# Side-chain replacements in an antibody Fv modelled against a DUF503 protein

The target was a DUF503 domain-containing protein from Myxococcota: MHVGICRFTLLISQSHSLKEKRRVLRRVRDKAKALGVTIAEVGAQDTWQRAELAFAVVAGERDRVDTLVAGVVRHCAGLDGAQLVTARREVLAFGDDWYASAADITAAWDDKAAGEGGDLSWVPSAWLSEEEP

Starting Fv, numbered sequentially along the heavy (H:) and light (L:) chains: VH: DVQLQESGPSLVKPSQTLSLTCSVTGDSTTIGIWSWIRKFPGNRLEYMGYVDSQGITLYNPSLKSRISITRDTSKNQYYLDLNSVTTEDTATYYCANVGMEYWGQGTLVTVSA VL: DIVLTQSPATLSVTPGNSVSLSCRASQSIAGLVHWYQQKSHESPRLLIKYVADRLSGIPSRFSGSGSGTDFTLSINSVETEDFGMYFCQQGLNEPPTFGGGTKLEIK

Modelled complex:
């Protein structure tokens, strides 16, 4: 399993207010969503013409992660009035020992059944049903 | 559409401040991020920095202690000040938008005693 | 500190022939390469953004390719107005940096 993390910066030369920047960022978010990615603004929120953006992707193979990251950045940077000026990415590899085992899930389930388990905050509530399909 | 023109002295003495003006005219005069780039003898290009509509700047770290880029929105002018020049600062200086799609004609500045 | 190395430093060509100009990065730049032309006594002109995206008005004989650390500007059937300097530029980190240039000259 591989996780790609990317932070990139767009300069938006024709934006002269936060309202205009938000309008451009809506188009950037729509482009990313079409590629299956949610983008967050992580800096420069009070600037009219600079957007510091970040996202993460997960795939089984590193090459797939690299392709997804490059594709998202390229499509977002291709919008009219946007200029890409920085990009930083890391790809993290996780082995099989990172996955939860059946024993780990069963232990977390038993804690929920006995009351408020402290380690279930990451588990979707649908997975915590007492009647498994 | 957008026209840029650099102006200022063509000769500056060592240890002085090099001061240049970029005047922007045309339909895109509301574009608010403008850069300075220089080309040394021998065809090496160096990006110097930019200033945005809010006056926020980015400078090349190699110039950080010597460079200042400012703007006067009432005149649609952008200014480069480079302090403590040496003969190694002899170059053709260009202003351009931050995407470097529009460039001025360039002005040769010679630093010589 | 991304260094761009352009080769050859000078390329002599007869008009009508095709050429390729190389730009090699000291580390992967993820396809964030731009190409500029500068003719004698003119300002630089942006030709291509993001490896391969020609700007409006750039002739189709110009094309870009590459990935990772190795990038190429190709000119099919060179014309007399194409002679001049060509620079690559990295867009991965601020400030942008440029290659040393390739001079395209008549053979």
């Amino acid at each position: 399993m591989h996780v790609g993390i990317c932070r990139f910066t767009l300069l938006i030369s024709q934006s002269h207010s936060l309202k205009e920047k938000r309008r451009v960022l809506r188009r950037v978010r729509d482009k990313a969503k079409a590629l299956g990615v949610t983008i967050a603004e992580v800096g420069a929120q009070d600037t009219w013409q600079r957007a510091e953006l970040a996202f993460a992707v997960v795939a089984g193979e590193r090459d797939r992660v690299d392709t997804l990251v490059a594709g998202v950045v390229r499509h977002c940077a291709g919008l009219d009035g946007a200029q890409l000026v920085t990009a930083r990415r890391e790809v993290l590899a996780f082995g099989d020992d990172w996955y939860a085992s059946a024993a780990d899930i069963t232990a977390a389930w038993d804690d929920k059944a006995a009351g408020e388990g402290g380690d279930l905050s990451w588990v979707p509530s649908a997975w915590l049903s007492e009647e498994e399909p | 559409d957008v026209q840029l023109q650099e102006s200022g002295p063509s000769l500056v003495k060592p240890s002085q401040t090099l001061s240049l003006t970029c005047s922007v005219t045309g339909d895109s005069t509301t574009i608010g991020i403008w850069s300075w780039i220089r080309k040394f003898p021998g065809n090496r290009l160096e990006y110097m920095g930019y200033v945005d509509s809010q006056g926020i700047t980015l400078y090349n770290p190699s110039l950080k202690s010597r460079i200042s880029i400012t703007r006067d929105t009432s005149k649609n002018q952008y200014y480069l000040d480079l302090n403590s020049v040496t003969t190694e600062d002899t170059a053709t200086y260009y202003c351009a938008n931050v995407g470097m799609e529009y460039w001025g004609q360039g002005t040769l500045v010679t630093v010589s005693a | 500190d991304i260094v761009l190395t352009q080769s050859p430093a000078t390329l002599s060509v007869t008009p009508g022939n095709s050429v390729s100009l190389s730009c090699r990065a000291s580390q992967s730049i993820a396809g964030l390469v731009h190409w500029y032309q500068q003719k004698s006594h003119e300002s630089p002109r942006l030709l291509i953004k993001y490896v391969a995206d020609r700007l409006s008005g750039i002739p189709s004989r110009f094309s870009g390719s590459g990935s990772g650390t190795d990038f190429t500007l190709s000119i099919n059937s060179v014309e007399t107005e194409d002679f001049g300097m060509y620079f690559c530029q990295q867009g991965l980190n601020e400030p942008p940096t440029f290659g040393g240039g390739t001079k395209l000259e008549i053979k």

All structures and binding changes were computed predictions, and none was measured.

Variant 1. H:Ile31Ser + H:Gln54Asp altered the starting design, the first incumbent. H:Ile31 had grazed target Ser13, Gln14 and His16 (target residues carry no prefix), while H:Gln54 had packed against Thr47 and Trp48 and hydrogen-bonded to the backbone of Asp46 and Trp48. The pair was predicted to be strongly deleterious. No reliable pose emerged, possibly because aspartate is shorter and cannot donate glutamine's side-chain hydrogen bonds.

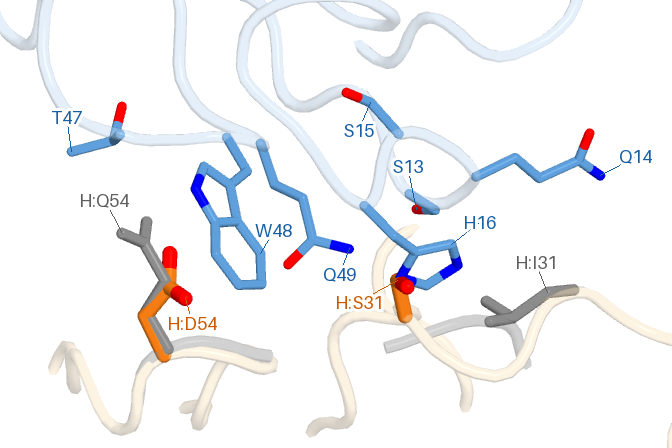
H:Ile31Ser + H:Gln54Asp (old side chains gray, new orange), overlaid on the earlier pose near target His16, Thr47 and Trp48 (blue). Only one of the repeated predictions is pictured each time, with dashes for its possible hydrogen bonds; the text goes by what most predictions agree on, which may be fewer bonds.

Variant 2. In H:Val98Asp + L:Asn93Gly, the CDR-H3 valine had rested on Leu11, and the CDR-L3 asparagine had brushed the Val85–Ala87 strand. The predicted effect was strongly deleterious, leaving the complex poorly defined. A charge beside hydrophobic Leu11 or a loosened CDR-L3 could have been responsible.

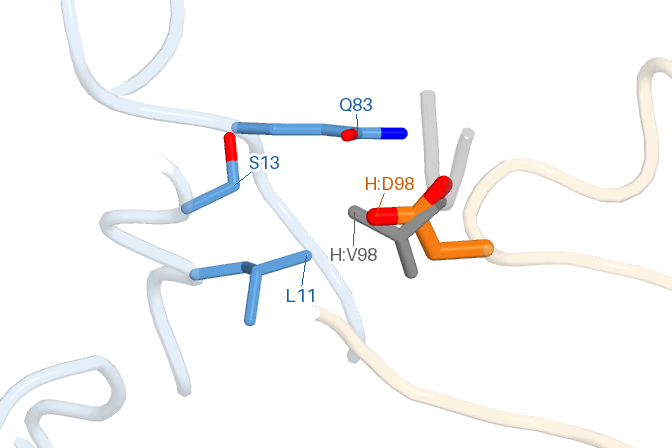
H:Val98Asp with target Leu11, Ser13 and Gln83.

Variant 3. H:Tyr50Leu + L:Gly91Ile replaced a tyrosine that packed on Leu11 and hydrogen-bonded to Arg50, and a glycine that skimmed Leu84–Thr86. This combination was predicted to be deleterious. H:Leu50 contacted Leu11 and Val85, and L:Ile91 contacted Leu84. However, L:Glu94 lost its backbone pairing with Val85, and the L:Glu94–Arg50 and L:Asp53–Arg74 salt bridges disappeared. Bulk at L:91 may have displaced CDR-L3 from the strand.

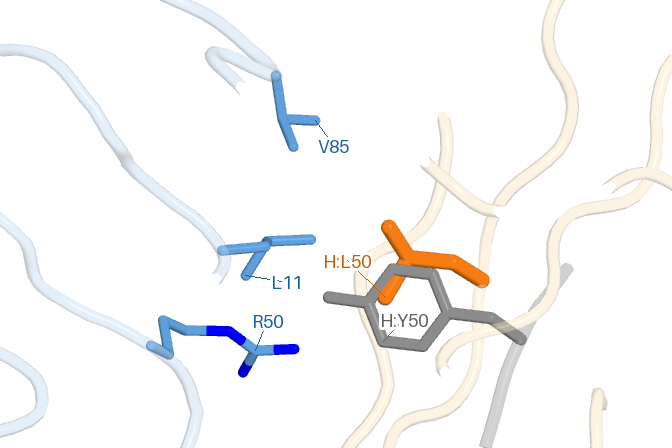
H:Tyr50Leu with target Leu11, Arg50 and Val85.

Variant 4. H:Asp52Trp + L:Tyr50Met changed an aspartate at the edge of Gln49 and a CDR-L2 tyrosine that packed on Ala77 and Leu84, its backbone bonding to Arg74. A strongly deleterious effect was predicted, with no dependable pose. Tryptophan may have crowded CDR-H2, or methionine may have fitted poorly against the target helix.

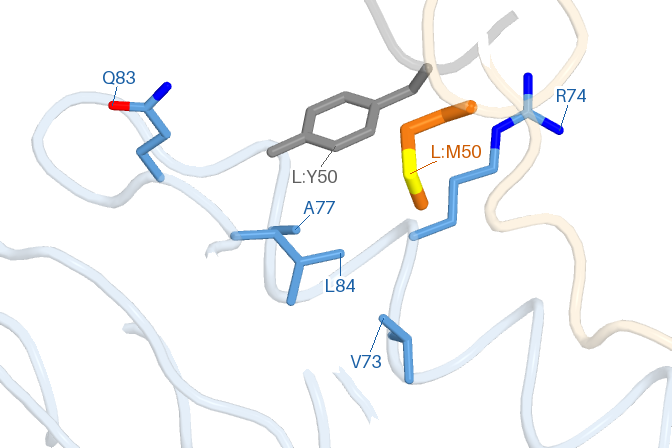
L:Tyr50Met with target Arg74, Ala77 and Leu84.

Variant 5. L:Leu92Phe + L:Glu94Tyr altered CDR-L3 residues that paired backbone to backbone with Ala87 and Val85, respectively. The leucine had also packed on Ala87, while the glutamate had packed on Val85 and Thr86 and formed a salt bridge with Arg50. The variant was predicted to be beneficial and became the incumbent. L:Phe92 kept the Ala87 contacts, and L:Tyr94 lay against Val85, its backbone bonding to Thr86. New packing joined H:Val98 to Gln83, L:Ala30 to Ala70 and L:Tyr50 to Arg74. Aromatic coverage of the strand apparently outweighed the loss of the salt bridges to Arg50 and Arg74 and of the H:Tyr50–Arg50 hydrogen bond.

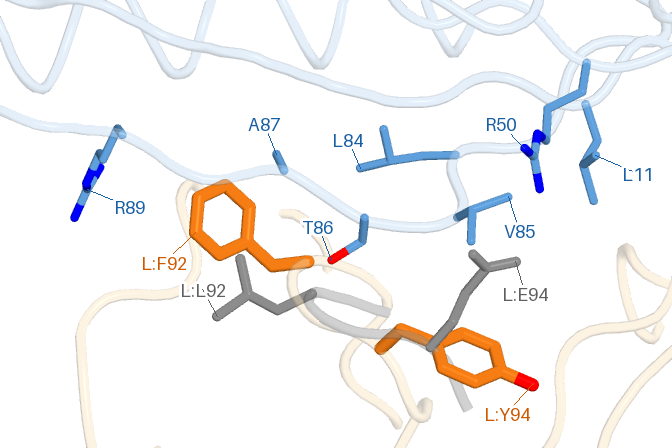
L:Leu92Phe + L:Glu94Tyr with target Arg50, Val85, Thr86 and Ala87.

Variant 6. H:Ile33Phe + H:Gly99Asn enlarged a CDR-H1 isoleucine seated against Leu11, Ser13 and Gln49, and a glycine marginally touching Gln83. Modelling indicated a strongly deleterious change and could not place the Fv reliably. The ring may have been the wrong shape, or CDR-H3 may have needed glycine's flexibility.

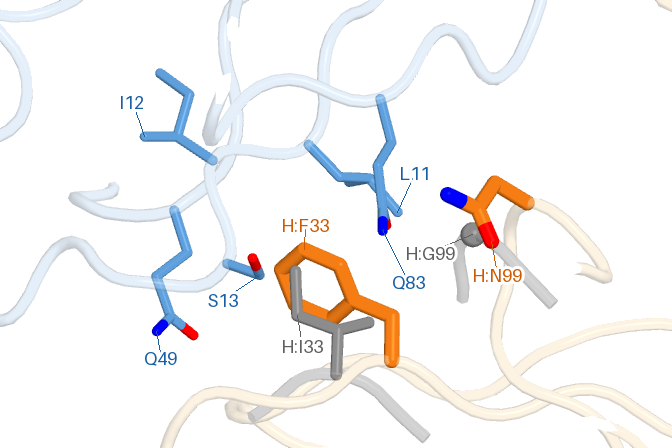
H:Ile33Phe + H:Gly99Asn with target Leu11, Ser13, Gln49 and Gln83.

Variant 7. H:Tyr50Lys + L:Tyr94Ser removed the rings lying on Leu11 and Val85, respectively. This was predicted to be strongly deleterious, and the binding mode became uncertain. Lost hydrophobic coverage was a plausible cause, as was a positive charge near Arg50.

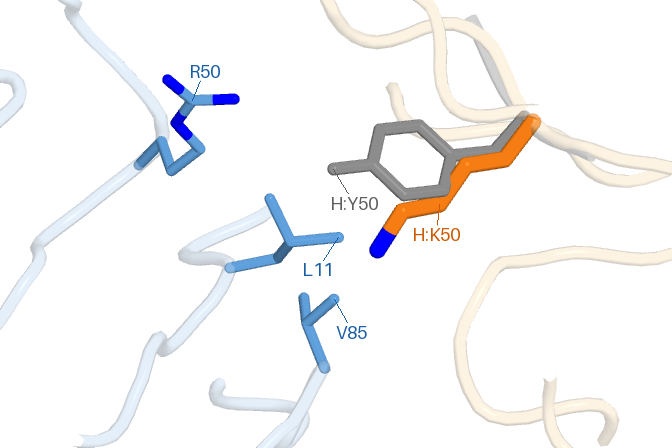
H:Tyr50Lys, overlaid on the earlier pose, with target Leu11, Arg50 and Val85.

Variant 8. For H:Leu58Phe + L:Tyr94Val, the leucine had only grazed Val85, whereas the tyrosine had packed on it and bonded to Thr86 through its backbone. The prediction was strongly deleterious. Neither new residue held a steady target contact. L:Tyr50 gained a hydrogen bond to the Leu84 backbone, but L:Phe92 and L:Asn93 lost theirs to Ala87. Together with variant 7, this suggested that a small residue at L:94 supported the strand contact poorly.

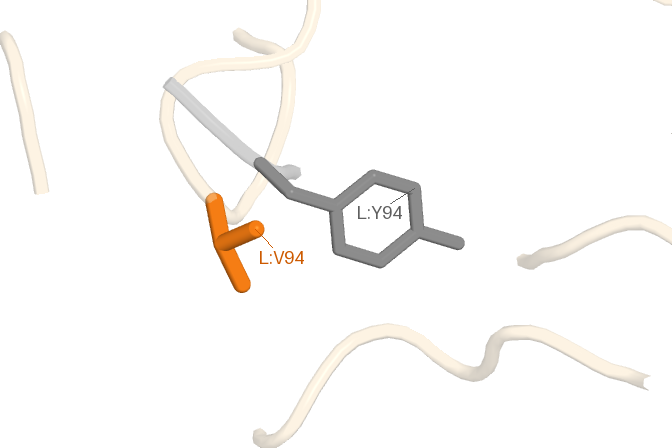
L:Tyr94Val, with the previous binder overlaid on the new pose.

Variant 9. H:Ile33Ser + L:Tyr50Trp shrank the side chain touching Leu11, Ser13 and Gln49, and enlarged the one packed against helical Arg74 and Ala77, where the tyrosine had also made hydrogen bonds. The replacements were predicted to be strongly deleterious and gave no trustworthy pose. Serine may have left a gap at Leu11, or tryptophan may have crowded the helix.

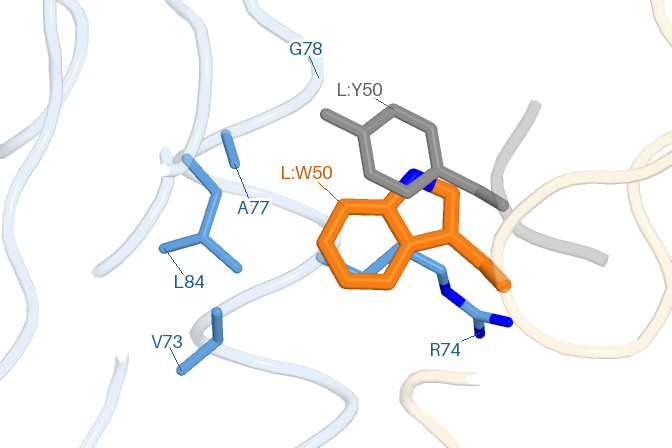
L:Tyr50Trp with target Val73, Arg74, Ala77 and Leu84.

Variant 10. L:Tyr50Val + L:Val51Tyr exchanged CDR-L2 neighbours, of which the tyrosine had engaged Arg74 and Ala77 and the valine had scarcely reached Arg74. Predicted to be beneficial, this variant became the incumbent, retaining the replacements of variant 5. Both new residues packed on Arg74, and the L:Ala30 backbone gained a hydrogen bond to it. The relocated ring may have cradled the long arginine side chain better, making the Ala77 contact dispensable.

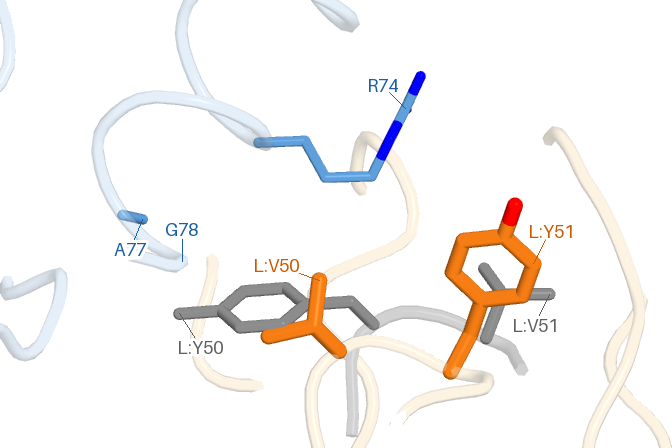
L:Tyr50Val + L:Val51Tyr with target Arg74, Ala77 and Gly78.

Variant 11. H:Ile31Pro + H:Ile33Tyr addressed CDR-H1, where H:Ile31 now packed on His16 and bonded to it through its backbone, and H:Ile33 still met Leu11, Ser13 and Gln49. The computed outcome was strongly deleterious, without a well-defined complex. Proline lacks an amide hydrogen and may have distorted the loop, while tyrosine may have fitted as poorly as phenylalanine.

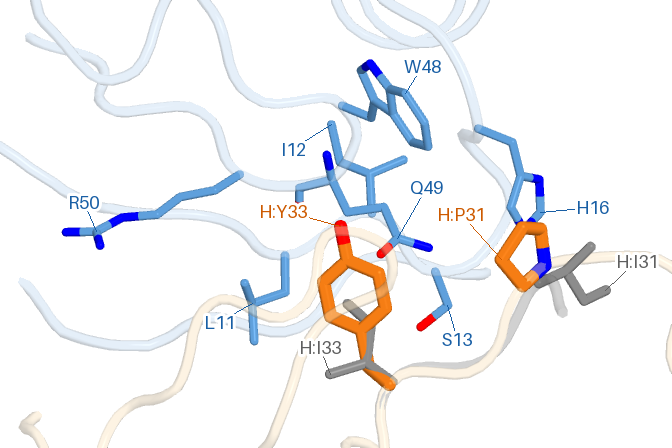
H:Ile31Pro + H:Ile33Tyr, overlaid on the earlier pose, with target Leu11, Ser13, His16 and Gln49.

Variant 12. H:Thr30Asp + H:Asp52Asn changed residues that lightly touched His16 and Gln49, respectively. They were predicted to be strongly deleterious, and no reliable pose was found. Such slight contacts did not explain the result, although either residue might have supported its loop's shape.

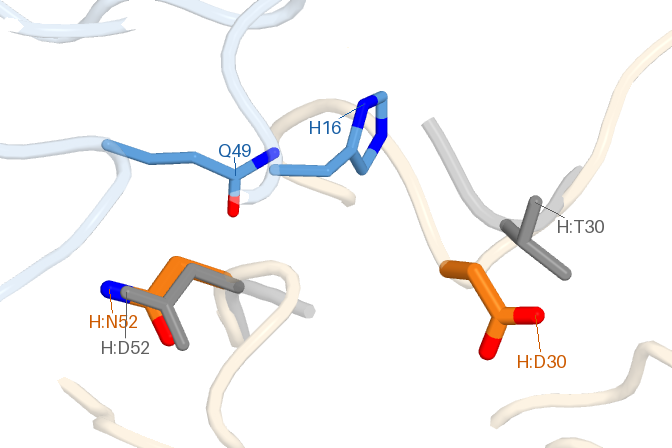
H:Thr30Asp + H:Asp52Asn, overlaid on the earlier pose, with target His16 and Gln49.

Variant 13. H:Ile31Ser + H:Ile33Asn put polar groups in place of the isoleucines on His16 and on Leu11, Ser13 and Gln49. A strongly deleterious prediction followed, with the Fv's placement unresolved. Small polar side chains probably could not reproduce the branched hydrophobic packing.

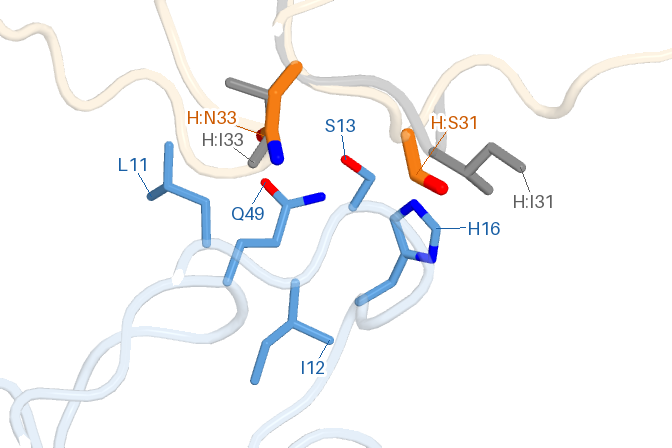
H:Ile31Ser + H:Ile33Asn, overlaid on the earlier pose, with target Leu11, Ser13, His16 and Gln49.

Variant 14. H:Thr30Asn + H:Ile31Asn replaced the threonine bordering His16 and the isoleucine packed against it. The pair was predicted to be strongly deleterious and yielded no credible pose. As with serine and proline at H:31, a poorer fit against the histidine may have contributed.

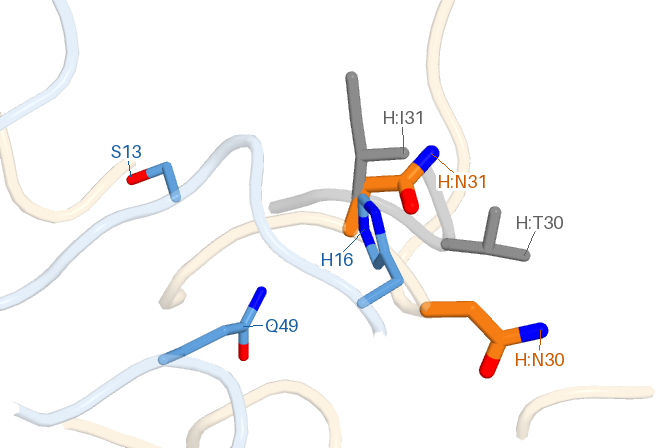
H:Thr30Asn + H:Ile31Asn, overlaid on the earlier pose, with target Ser13, His16 and Gln49.

Variant 10 was the best design overall, carrying L:Tyr50Val + L:Val51Tyr + L:Leu92Phe + L:Glu94Tyr. Its interface was confidently modelled, and it was predicted to bind better than the starting Fv: VH: DVQLQESGPSLVKPSQTLSLTCSVTGDSTTIGIWSWIRKFPGNRLEYMGYVDSQGITLYNPSLKSRISITRDTSKNQYYLDLNSVTTEDTATYYCANVGMEYWGQGTLVTVSA VL: DIVLTQSPATLSVTPGNSVSLSCRASQSIAGLVHWYQQKSHESPRLLIKVYADRLSGIPSRFSGSGSGTDFTLSINSVETEDFGMYFCQQGFNYPPTFGGGTKLEIK

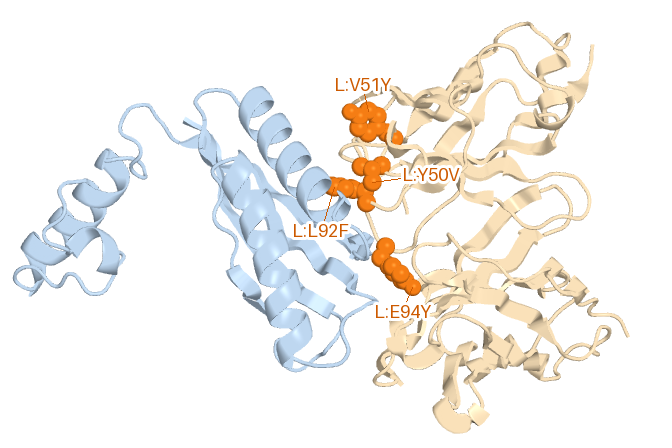
The final complex, with the target pale blue, the binder pale orange and the replaced side chains as orange spheres.

Because replacements came in pairs, no single effect was isolated. On the target's Val85–Ala87 strand, the predictions favored aromatic residues at L:92 and L:94 with backbone pairing preserved. Around Arg74 they favored packing by L:Val50, L:Tyr51 and L:Leu32, plus a backbone hydrogen bond from L:Ala30. The original salt bridges appeared expendable.

On the heavy chain, the predictions favored retaining hydrophobic H:Ile33, H:Tyr50 and H:Val98 against Leu11, H:Ile31 against His16, and hydrogen-bonding H:Ser53 and H:Gln54 along the Thr47–Gln49 loop. They disfavored variants with charges near Leu11, polar or aromatic residues at H:33, small residues at L:94, added bulk at L:91 or H:99, or changes to H:Thr30, H:Ile31 or H:Asp52.